# Antibody variants against YbgF

The target is the Tol-pal system protein YbgF from Hyphomicrobiales: MATLPPGGGPKDQYDLGYGYVLRKDYPLAEQTFRDFLRRYPGDRLALDAQYWLGESLFLQKNFREAADAFLVLTQKAGTNPKGADAFLRLGQSLAALNQKDMACASFAQVGARYPRASVNVKQAVEREQKRVHCL

The starting Fv, with heavy (HC) and light (LC) chains each numbered sequentially: VH: EVQLVESGGGLVQPGGSLKLSCAASGFTSTDDTINWVRQAPGKGLEWVARIQMFIFNYDTYYADSVKDRFTISRDDSKNTAYLQMNNLKTEDTAVYYCAREAFLRDRQFEYWGQGTLVTVSS VL: QTVVTQEPSLTVSPGGTVTLTCGSSTGAVTEDNHPNWVQQKPGQAPRGLIGSTDKKNSGTPARFSGSLLGGKAALTLSGVQPEDEAEYYCLLYYDGIGVFGGGTKLTVL

Computed backbone of the complex, before any changes:
Amino acid sequence: MATLPPGGGPKDQYDLGYGYVLRKDYPLAEQTFRDFLRRYPGDRLALDAQYWLGESLFLQKNFREAADAFLVLTQKAGTNPKGADAFLRLGQSLAALNQKDMACASFAQVGARYPRASVNVKQAVEREQKRVHCL
Amino acid sequence: EVQLVESGGGLVQPGGSLKLSCAASGFTSTDDTINWVRQAPGKGLEWVARIQMFIFNYDTYYADSVKDRFTISRDDSKNTAYLQMNNLKTEDTAVYYCAREAFLRDRQFEYWGQGTLVTVSS
Amino acid sequence: QTVVTQEPSLTVSPGGTVTLTCGSSTGAVTEDNHPNWVQQKPGQAPRGLIGSTDKKNSGTPARFSGSLLGGKAALTLSGVQPEDEAEYYCLLYYDGIGVFGGGTKLTVL
């Protein structure tokens, strides 16, 4: 079992970034999770770190970079539940960029790929589809 | 540096088959829409086929002239697109280019390859 | 059969302004056709200039602009340079299916 160095291991770096999320310091959260993903791309926390990178960018209203980050997560998530949240946030980011067709395609993937997504996520998808006029 | 390299062209008899490849390099992490465009010797450009990104379930579109004979596909793990060409005809003789629409630049041909020549003759 | 129509050739003096047009046999060209402009010089691969009516590709010179004009797509070159001598193709989409025009040969004299 590898010993994590003080302040330098994957768990410590993740906890630091998540701490910035809790304090709503989204620029520092973003930087911390980018550093995590650069240093530890294969770590078991990498998908979670990718999610919080996207969320930090989204909450800063940096929708182009949020879309990039969530797109990466959708490609890697497989069955991980954060995939549903990633498609929802990707759709919201694309809608904010006036990319209606892509936004609607992203929202539709939640129902298609994550039928066991939470009620809250499914309801958010429905509201977004109506707001953007996807049908 | 972003590059697209087509391969698989050559000489084939009418009724034969070829499979073209378009390998991409220098892209960081993009899920682009991919197109094939061809140009017969001395002629203009002809759009051939299009395959959508992952979020559009890789939906495909074909020109009427190639529908049911050609199949576009992609393997994102290899960052490569393919054009399977069956029942080739002499009018399919052309240079075949691949072109990519970058993420968030849908219906914008941002990147082009240098082409691969397909010659269909008896 | 859908036909996309371009002027076969146009001539412009260096420094001049020229507008290339792209019409559709199905009716007026709209944003839903996502007009694209592609440049090709002899012996070279095509180069995308503009997509989705007016969105410039990376590296497209500022003298190129795209628009919808009189029910057609238009490519306007202002301050034409000798290196702009080329063939220019318009591509229109119809429900995800692309159709190229015959191309306009632009001569710079």
């Amino acid at each position: 079992m590898a010993t994590l160095p003080p302040g330098g291991g994957p768990k410590d770096q993740y906890d630091l970034g998540y701490g910035y999320v809790l304090r709503k310091d989204y620029p520092l959260a973003e930087q911390t999770f980018r550093d995590f993903l650069r240093r530890y791309p294969g770590d078991r926390l990498a998908l979670d770190a990718q999610y919080w990178l996207g969320e930090s960018l989204f909450l800063q209203k940096n929708f182009r970079e949020a879309a990039d980050a969530f797109l990466v997560l959708t490609q890697k998530a497989g069955t991980n539940p954060k995939g549903a949240d990633a498609f929802l946030r990707l759709g919201q980011s694309l809608a904010a960029l006036n990319q209606k067709d892509m936004a609607c395609a992203s929202f539709a993937q939640v129902g298609a790929r994550y039928p066991r997504a939470s009620v809250n996520v499914k309801q958010a998808v429905e509201r977004e589809q109506k707001r953007v006029h996807c049908l | 540096e972003v590059q697209l390299v087509e391969s698989g062209g050559g000489l084939v008899q009418p009724g034969g088959s070829l499979k073209l490849s378009c390998a991409a390099s220098g892209f960081t992490s993009t899920d682009d829409t991919i197109n094939w465009v061809r140009q017969a010797p001395g002629k203009g450009l002809e759009w051939v086929a299009r395959i959508q990104m992952f979020i559009f379930n890789y939906d495909t579109y074909y020109a009427d002239s190639v529908k049911d004979r050609f199949t576009i596909s992609r393997d994102d793990s290899k960052n490569t697109a393919y054009l399977q060409m069956n029942n080739l005809k002499t009018e399919d003789t052309a240079v075949y280019y691949c072109a990519r629409e970058a993420f968030l630049r849908d219906r914008q041909f941002e990147y082009w390859g240098q082409g691969t020549l397909v010659t269909v003759s008896s | 059969q859908t036909v996309v129509t371009q002027e076969p050739s146009l001539t412009v003096s260096p420094g001049g302004t020229v507008t290339l047009t792209c019409g559709s046999s199905t009716g007026a060209v709209t944003e839903d056709n996502h007009p694209n402009w592609v440049q090709q010089k002899p012996g070279q691969a095509p180069r995308g200039l503009i997509g989705s009516t007016d969105k410039k590709n990376s590296g497209t010179p500022a003298r190129f602009s795209g628009s919808l004009l009189g029910g057609k797509a238009a490519l306007t070159l202002s301050g034409v340079q000798p290196e702009d001598e080329a063939e220019y193709y318009c591509l229109l989409y119809y429900d995800g299916i692309g159709v190229f025009g015959g191309g306009t040969k632009l001569t710079v004299l």

All structures and changes in binding are computer predictions, not laboratory measurements.

1. What happens on swapping HC Asp31 to Trp, Phe54 to Leu, Asn57 to Leu and Leu104 to His? The modelled interaction gets much weaker. In the starting parent, HC Phe54 rests against target Thr74, Phe87 and Arg113, HC Asn57 hydrogen-bonds to Gln109, and HC Leu104 meets Arg64 and Leu97. The variant cannot be placed reliably, and no single swap can be blamed.

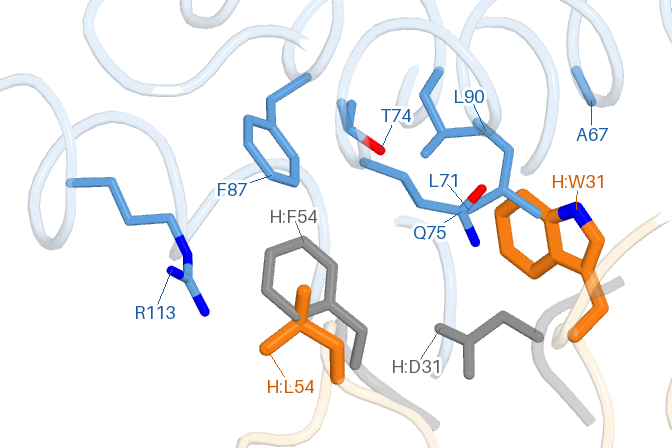
HC Asp31 to Trp and Phe54 to Leu on the parent's pose (old side chains gray, new orange), near target Leu71, Gln75 and Phe87 (blue). Throughout, dashed lines are the polar contacts of just the one model drawn; the text counts only contacts that most of the models share.

2. How do HC Met53 to Asn, Phe54 to Leu, Phe103 to Leu and Glu110 to Ala fare? They are predicted to be very harmful. The parent's HC Phe103, in CDR-H3, covers target Ala67, Leu71, Leu94 and Met102, and HC Met53 also meets Met102. Reduced hydrophobic packing may be responsible, though the new pose is uncertain.

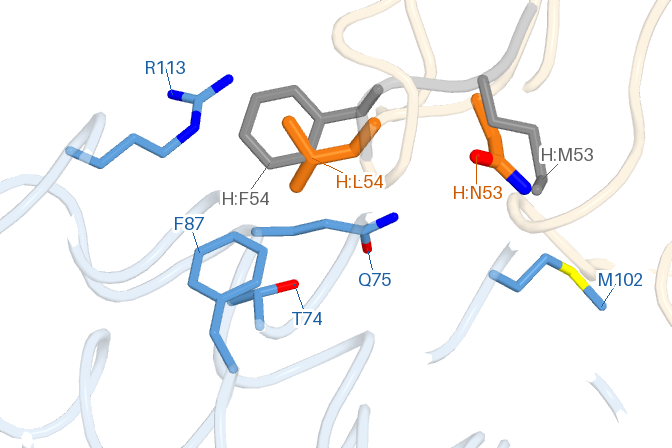
HC Phe54 to Leu and Met53 to Asn, near target Phe87, Met102 and Arg113.

3. What about HC Ile55 to Gly with Leu104 to Asp? The pair is computed to be highly unfavorable. No dependable pose emerges, but glycine removes the CDR-H2 side chain that touched target Met102, and aspartate brings charge to a position beside target Leu97.

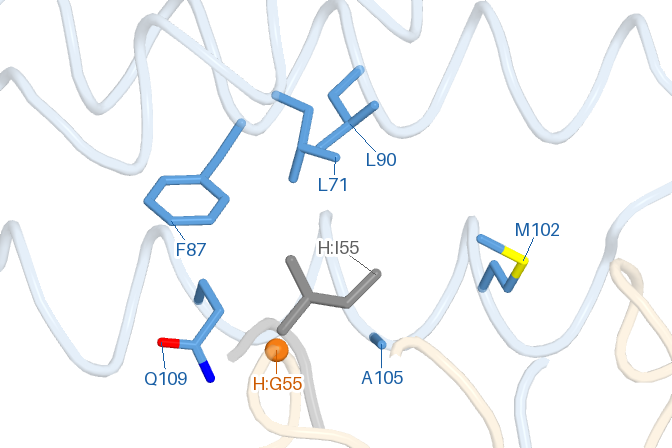
HC Ile55 to Gly, near target Met102 and Gln109.

4. What follows from HC Ser29 to Asp and Phe54 to Tyr? The modelled interaction becomes far weaker. HC Ser29, in CDR-H1, had no stable contact, while tyrosine adds a hydroxyl to the ring beside target Phe87. Without a trustworthy pose, the cause stays open.

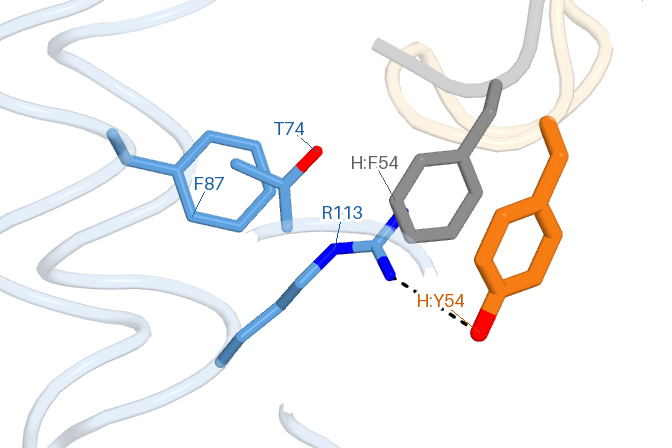
HC Phe54 to Tyr, near target Thr74, Phe87 and Arg113.

5. And if HC Phe54 to Tyr comes with Phe56 to Leu? This CDR-H2 pair is predicted to be harmful. The parent's HC Phe56 lies against target Asp101, Met102 and Ala105. Leucine may cover that surface less well, although the variant's placement is unclear.

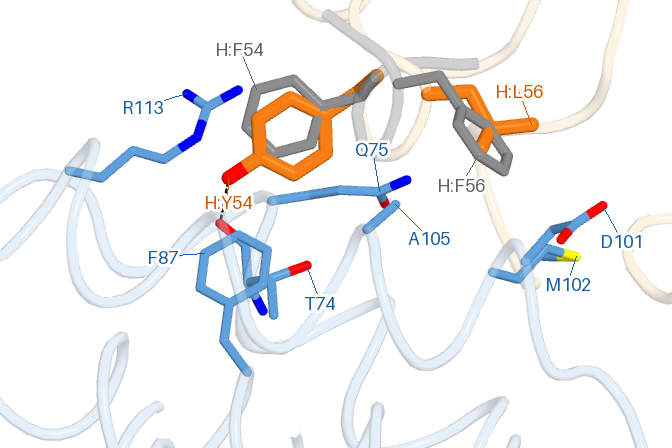
HC Phe54 to Tyr and Phe56 to Leu, near target Phe87, Met102 and Ala105.

6. How does HC Ile55 to Leu do alongside Leu104 to Asp? It is computed to be unfavorable. The pose is again uncertain, but the loss is milder than with glycine in variant 3, suggesting that hydrophobic bulk at HC position 55 is useful.

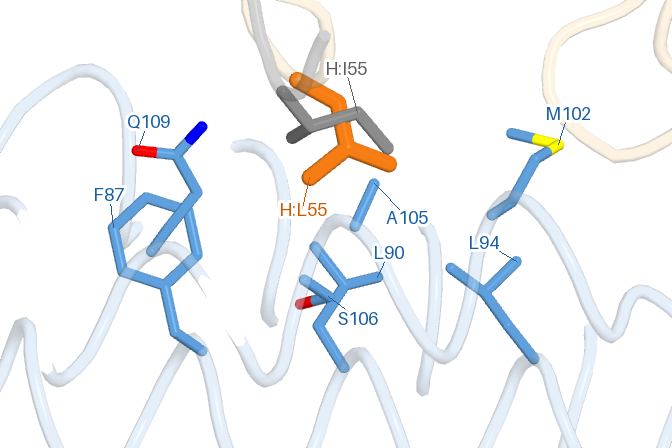
HC Ile55 to Leu, near target Phe87, Met102 and Gln109.

7. What does HC Asp106 to Pro do in CDR-H3? The modelled interaction gets stronger, and this variant becomes the parent. A glancing contact with target Met102 gives way to one with Gln99, while HC Asp31 settles against target Leu71. Proline may help by stiffening the loop or removing a charge.

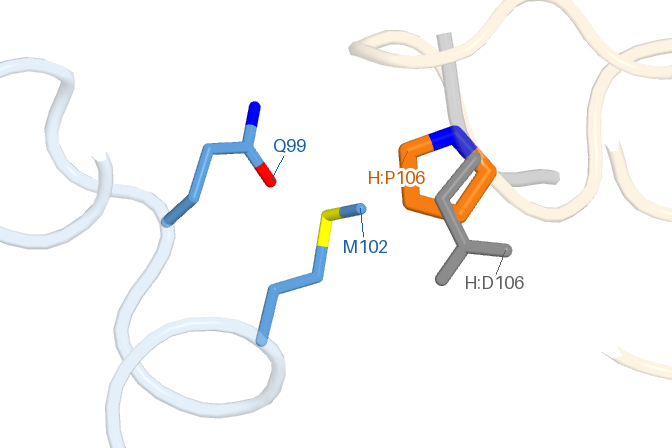
HC Asp106 to Pro, near target Gln99 and Met102.

8. What comes of HC Ser29 to Arg, Phe54 to Asp and Arg107 to Lys, plus LC Asn57 to Phe? The set is predicted to be helpful and is carried forward. HC Arg29 forms a salt bridge with target Asp68 and leans on Leu71. HC Asp54 trades the ring's packing for a salt bridge and backbone hydrogen bond to target Arg113. The other two swaps make no lasting contact, so charge pairing is a plausible, unisolated cause.

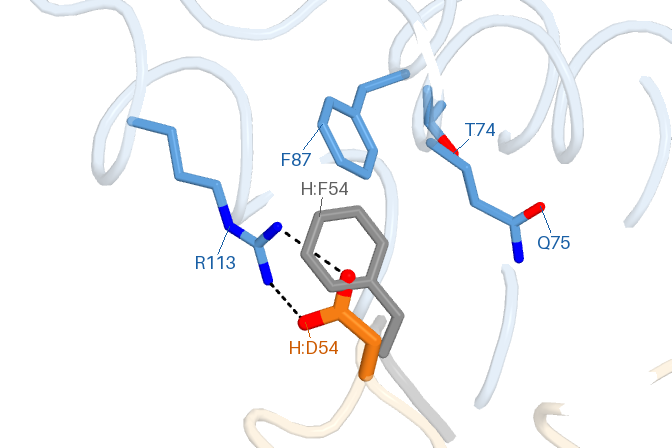
HC Phe54 to Asp, near target Phe87 and Arg113.

9. What is the effect of HC Arg50 to Lys and Gln52 to Leu in CDR-H2? Together they are computed to be favorable, giving a new parent. Neither position held a contact before; now HC Lys50 pairs with target Asp101 and HC Leu52 grazes Ala105. The binder shifts, bringing HC Met53 onto target Leu71 and HC Ile55 onto Leu71 and Phe87. These gains may outweigh losses that include HC Asp54's salt bridge.

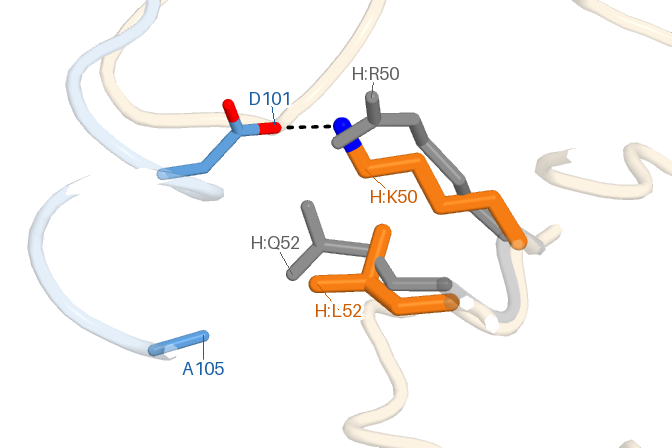
HC Arg50 to Lys and Gln52 to Leu near target Asp101 and Ala105, with the earlier binder laid onto the variant's pose.

10. Does HC Met53 to Val matter? The modelled interaction weakens. Methionine reached target Leu71, whereas valine, probably too short, keeps no steady contact. HC Phe56 also loses its packing against target Leu94.

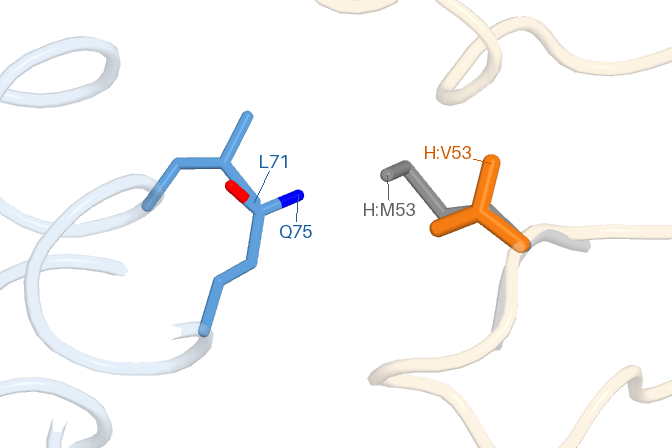
HC Met53 to Val, near target Leu71 and Gln75.

11. How about HC Leu104 to Trp? It is predicted to be harmless but no real help, so the parent stays. Leucine sat against target Asp68, while the larger ring only skims Arg64 and Asp68, apparently adding little useful surface.

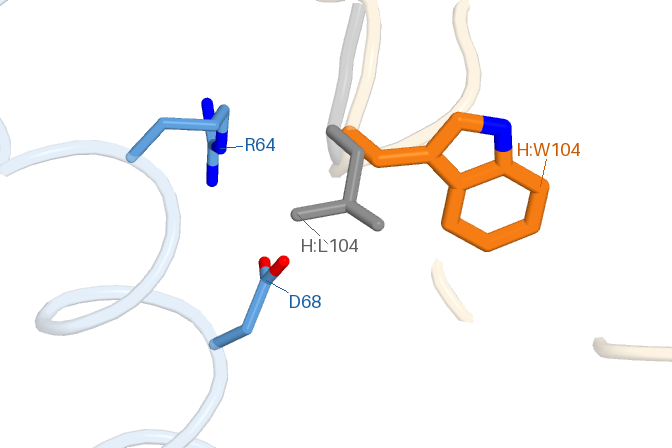
HC Leu104 to Trp, near target Arg64 and Asp68.

12. What if HC Asp31 to Tyr accompanies Ile55 to Leu? The modelled interaction gets much weaker. Tyrosine packs against target Gln75, which aspartate only brushed. HC Leu55 still meets target Leu71 and Phe87 but loses the backbone hydrogen bond to Arg113. Isoleucine's branching may help position the loop, though either swap could be responsible.

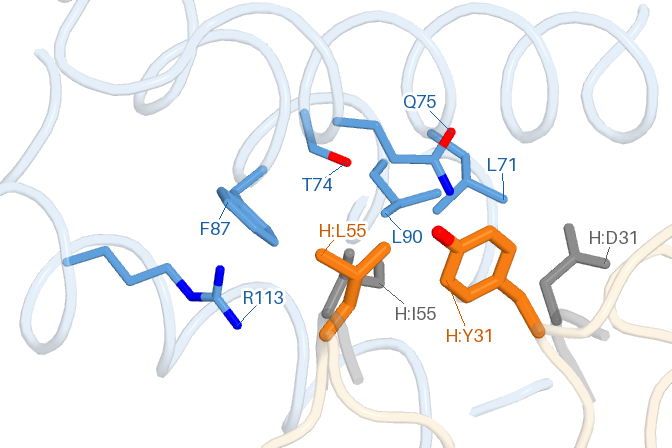
HC Ile55 to Leu and Asp31 to Tyr, near target Leu71, Gln75, Phe87 and Arg113.

13. Where do HC Asp54 to Met and Phe56 to Glu, with LC Glu31 to Arg and His34 to Ser, lead? The result is computed to be strongly unfavorable. HC Phe56 nestled among target Leu90, Leu94, Met102, Ala105 and Ser106; glutamate hardly reaches this largely nonpolar patch, which probably suits a charge poorly. Both CDR-L1 positions lose target Asn98, and the binder shifts, breaking HC Lys50's salt bridge.

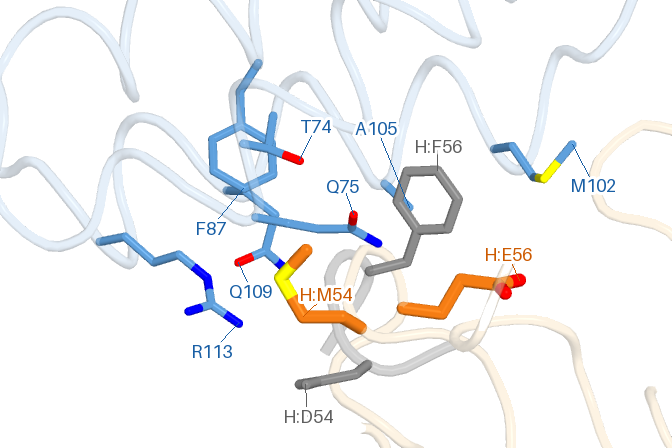
HC Phe56 to Glu and Asp54 to Met, near target Phe87, Met102, Ala105 and Arg113.

14. Does LC Ile97 to Val in CDR-L3 change anything? The modelled interaction stays about the same, and the parent is kept. Neither side chain is in steady contact with the target.

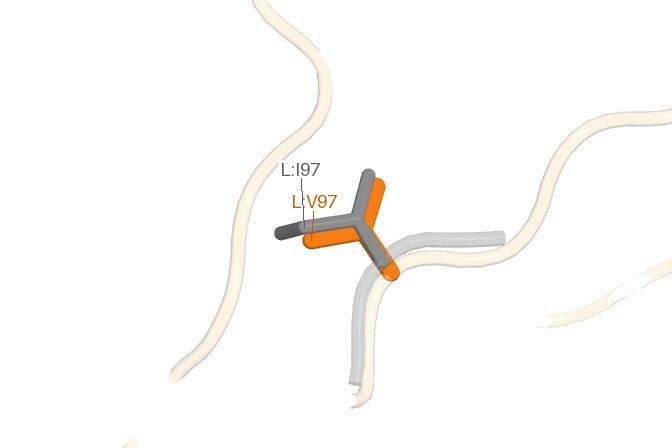
LC Ile97 to Val, with no target residue near enough to draw.

15. What do HC Asn57 to Leu and LC Glu31 to Phe bring? They are predicted to be harmful. Leucine lies closer against target Gln109, and phenylalanine, like glutamate, merely grazes Asn98. Those contacts explain little, but HC Phe56 slipping off target Leu94 may contribute.

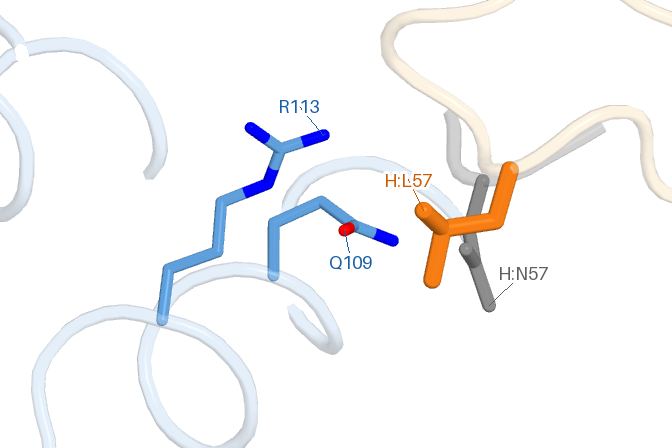
HC Asn57 to Leu, near target Gln109 and Arg113.

16. How do HC Lys50 to Arg and Phe56 to Leu, with LC His34 to Phe and Gly96 to Ser, compare? The modelled interaction is far weaker. HC Arg50 keeps the bridge to target Asp101, but HC Leu56 misses Leu90 and Leu94. LC Phe34 cannot make histidine's hydrogen bond to the backbone of target Asn98, and LC Asp95 loses its bridge to Lys100. The damage may be shared.

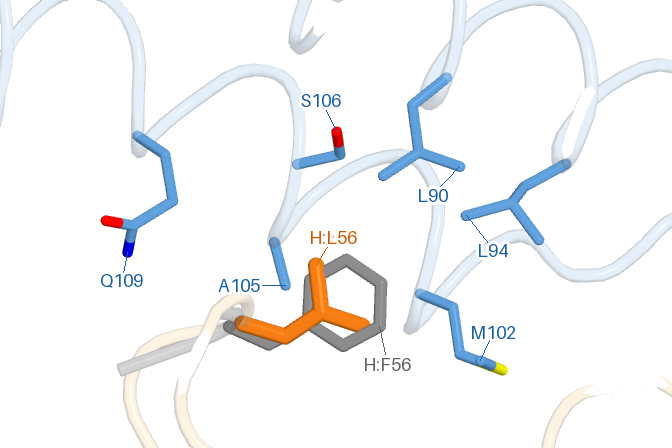
HC Phe56 to Leu, near target Leu90, Leu94 and Met102.

17. What results from HC Phe56 to His and Phe103 to Leu? The pair is predicted to be very harmful. The more polar HC His56 loses target Leu90 and Leu94, and the smaller HC Leu103 loses Ala67 and Leu71. The binder moves and HC Lys50 parts from target Asp101, suggesting that one or both phenylalanines anchor the pose.

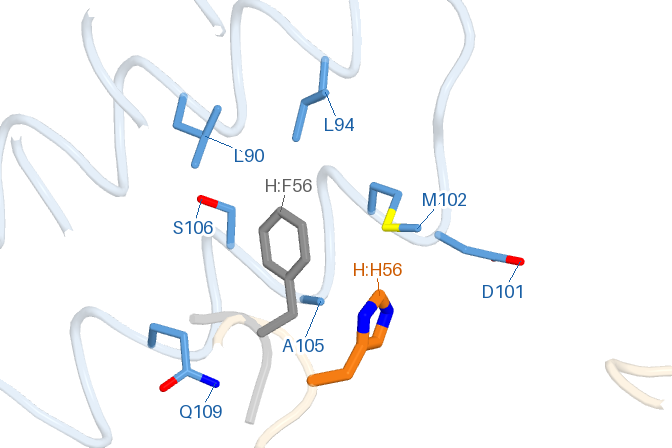
HC Phe56 to His, near target Leu90, Leu94, Met102 and Ala105.

Variant 9 is the best overall, with much stronger predicted binding than the start. It carries the swaps of variants 7, 8 and 9: VH: EVQLVESGGGLVQPGGSLKLSCAASGFTRTDDTINWVRQAPGKGLEWVAKILMDIFNYDTYYADSVKDRFTISRDDSKNTAYLQMNNLKTEDTAVYYCAREAFLRPKQFEYWGQGTLVTVSS VL: QTVVTQEPSLTVSPGGTVTLTCGSSTGAVTEDNHPNWVQQKPGQAPRGLIGSTDKKFSGTPARFSGSLLGGKAALTLSGVQPEDEAEYYCLLYYDGIGVFGGGTKLTVL

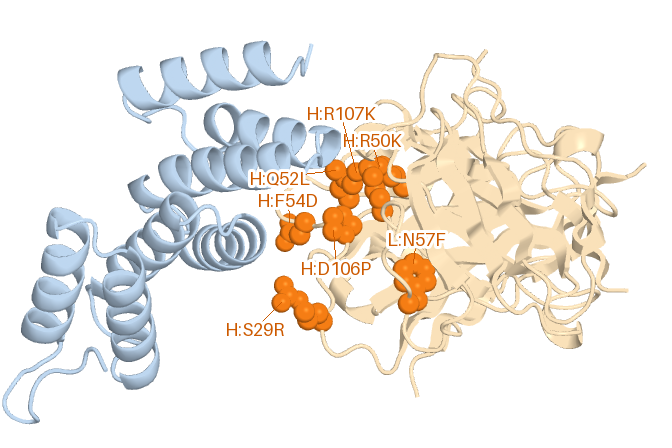
The final complex, with the target pale blue, the binder pale orange and side chains that differ from the start as orange spheres.

The predictions favor a hydrophobic center: HC Phe56 against target Leu90, Leu94 and Met102, HC Phe103 against Ala67, Leu71 and Leu94, branched HC Ile55 against Leu71 and Phe87, and long HC Met53 reaching Leu71. HC Pro106, helpful by itself in the model, ends up against target Gln99 and Met102.

Around this center they favor complementary charges, though these were not tested singly: HC Arg29 with target Asp68, HC Lys50 and Lys107 with target Asp101, and LC Asp95 with target Lys100. Backbone hydrogen bonds link HC Asp54 and Ile55 to target Arg113, and LC His34 bonds to the backbone of target Asn98. The predictions argue against shortening HC Met53, and against combinations that shrink the central side chains, make them polar or break these hydrogen bonds.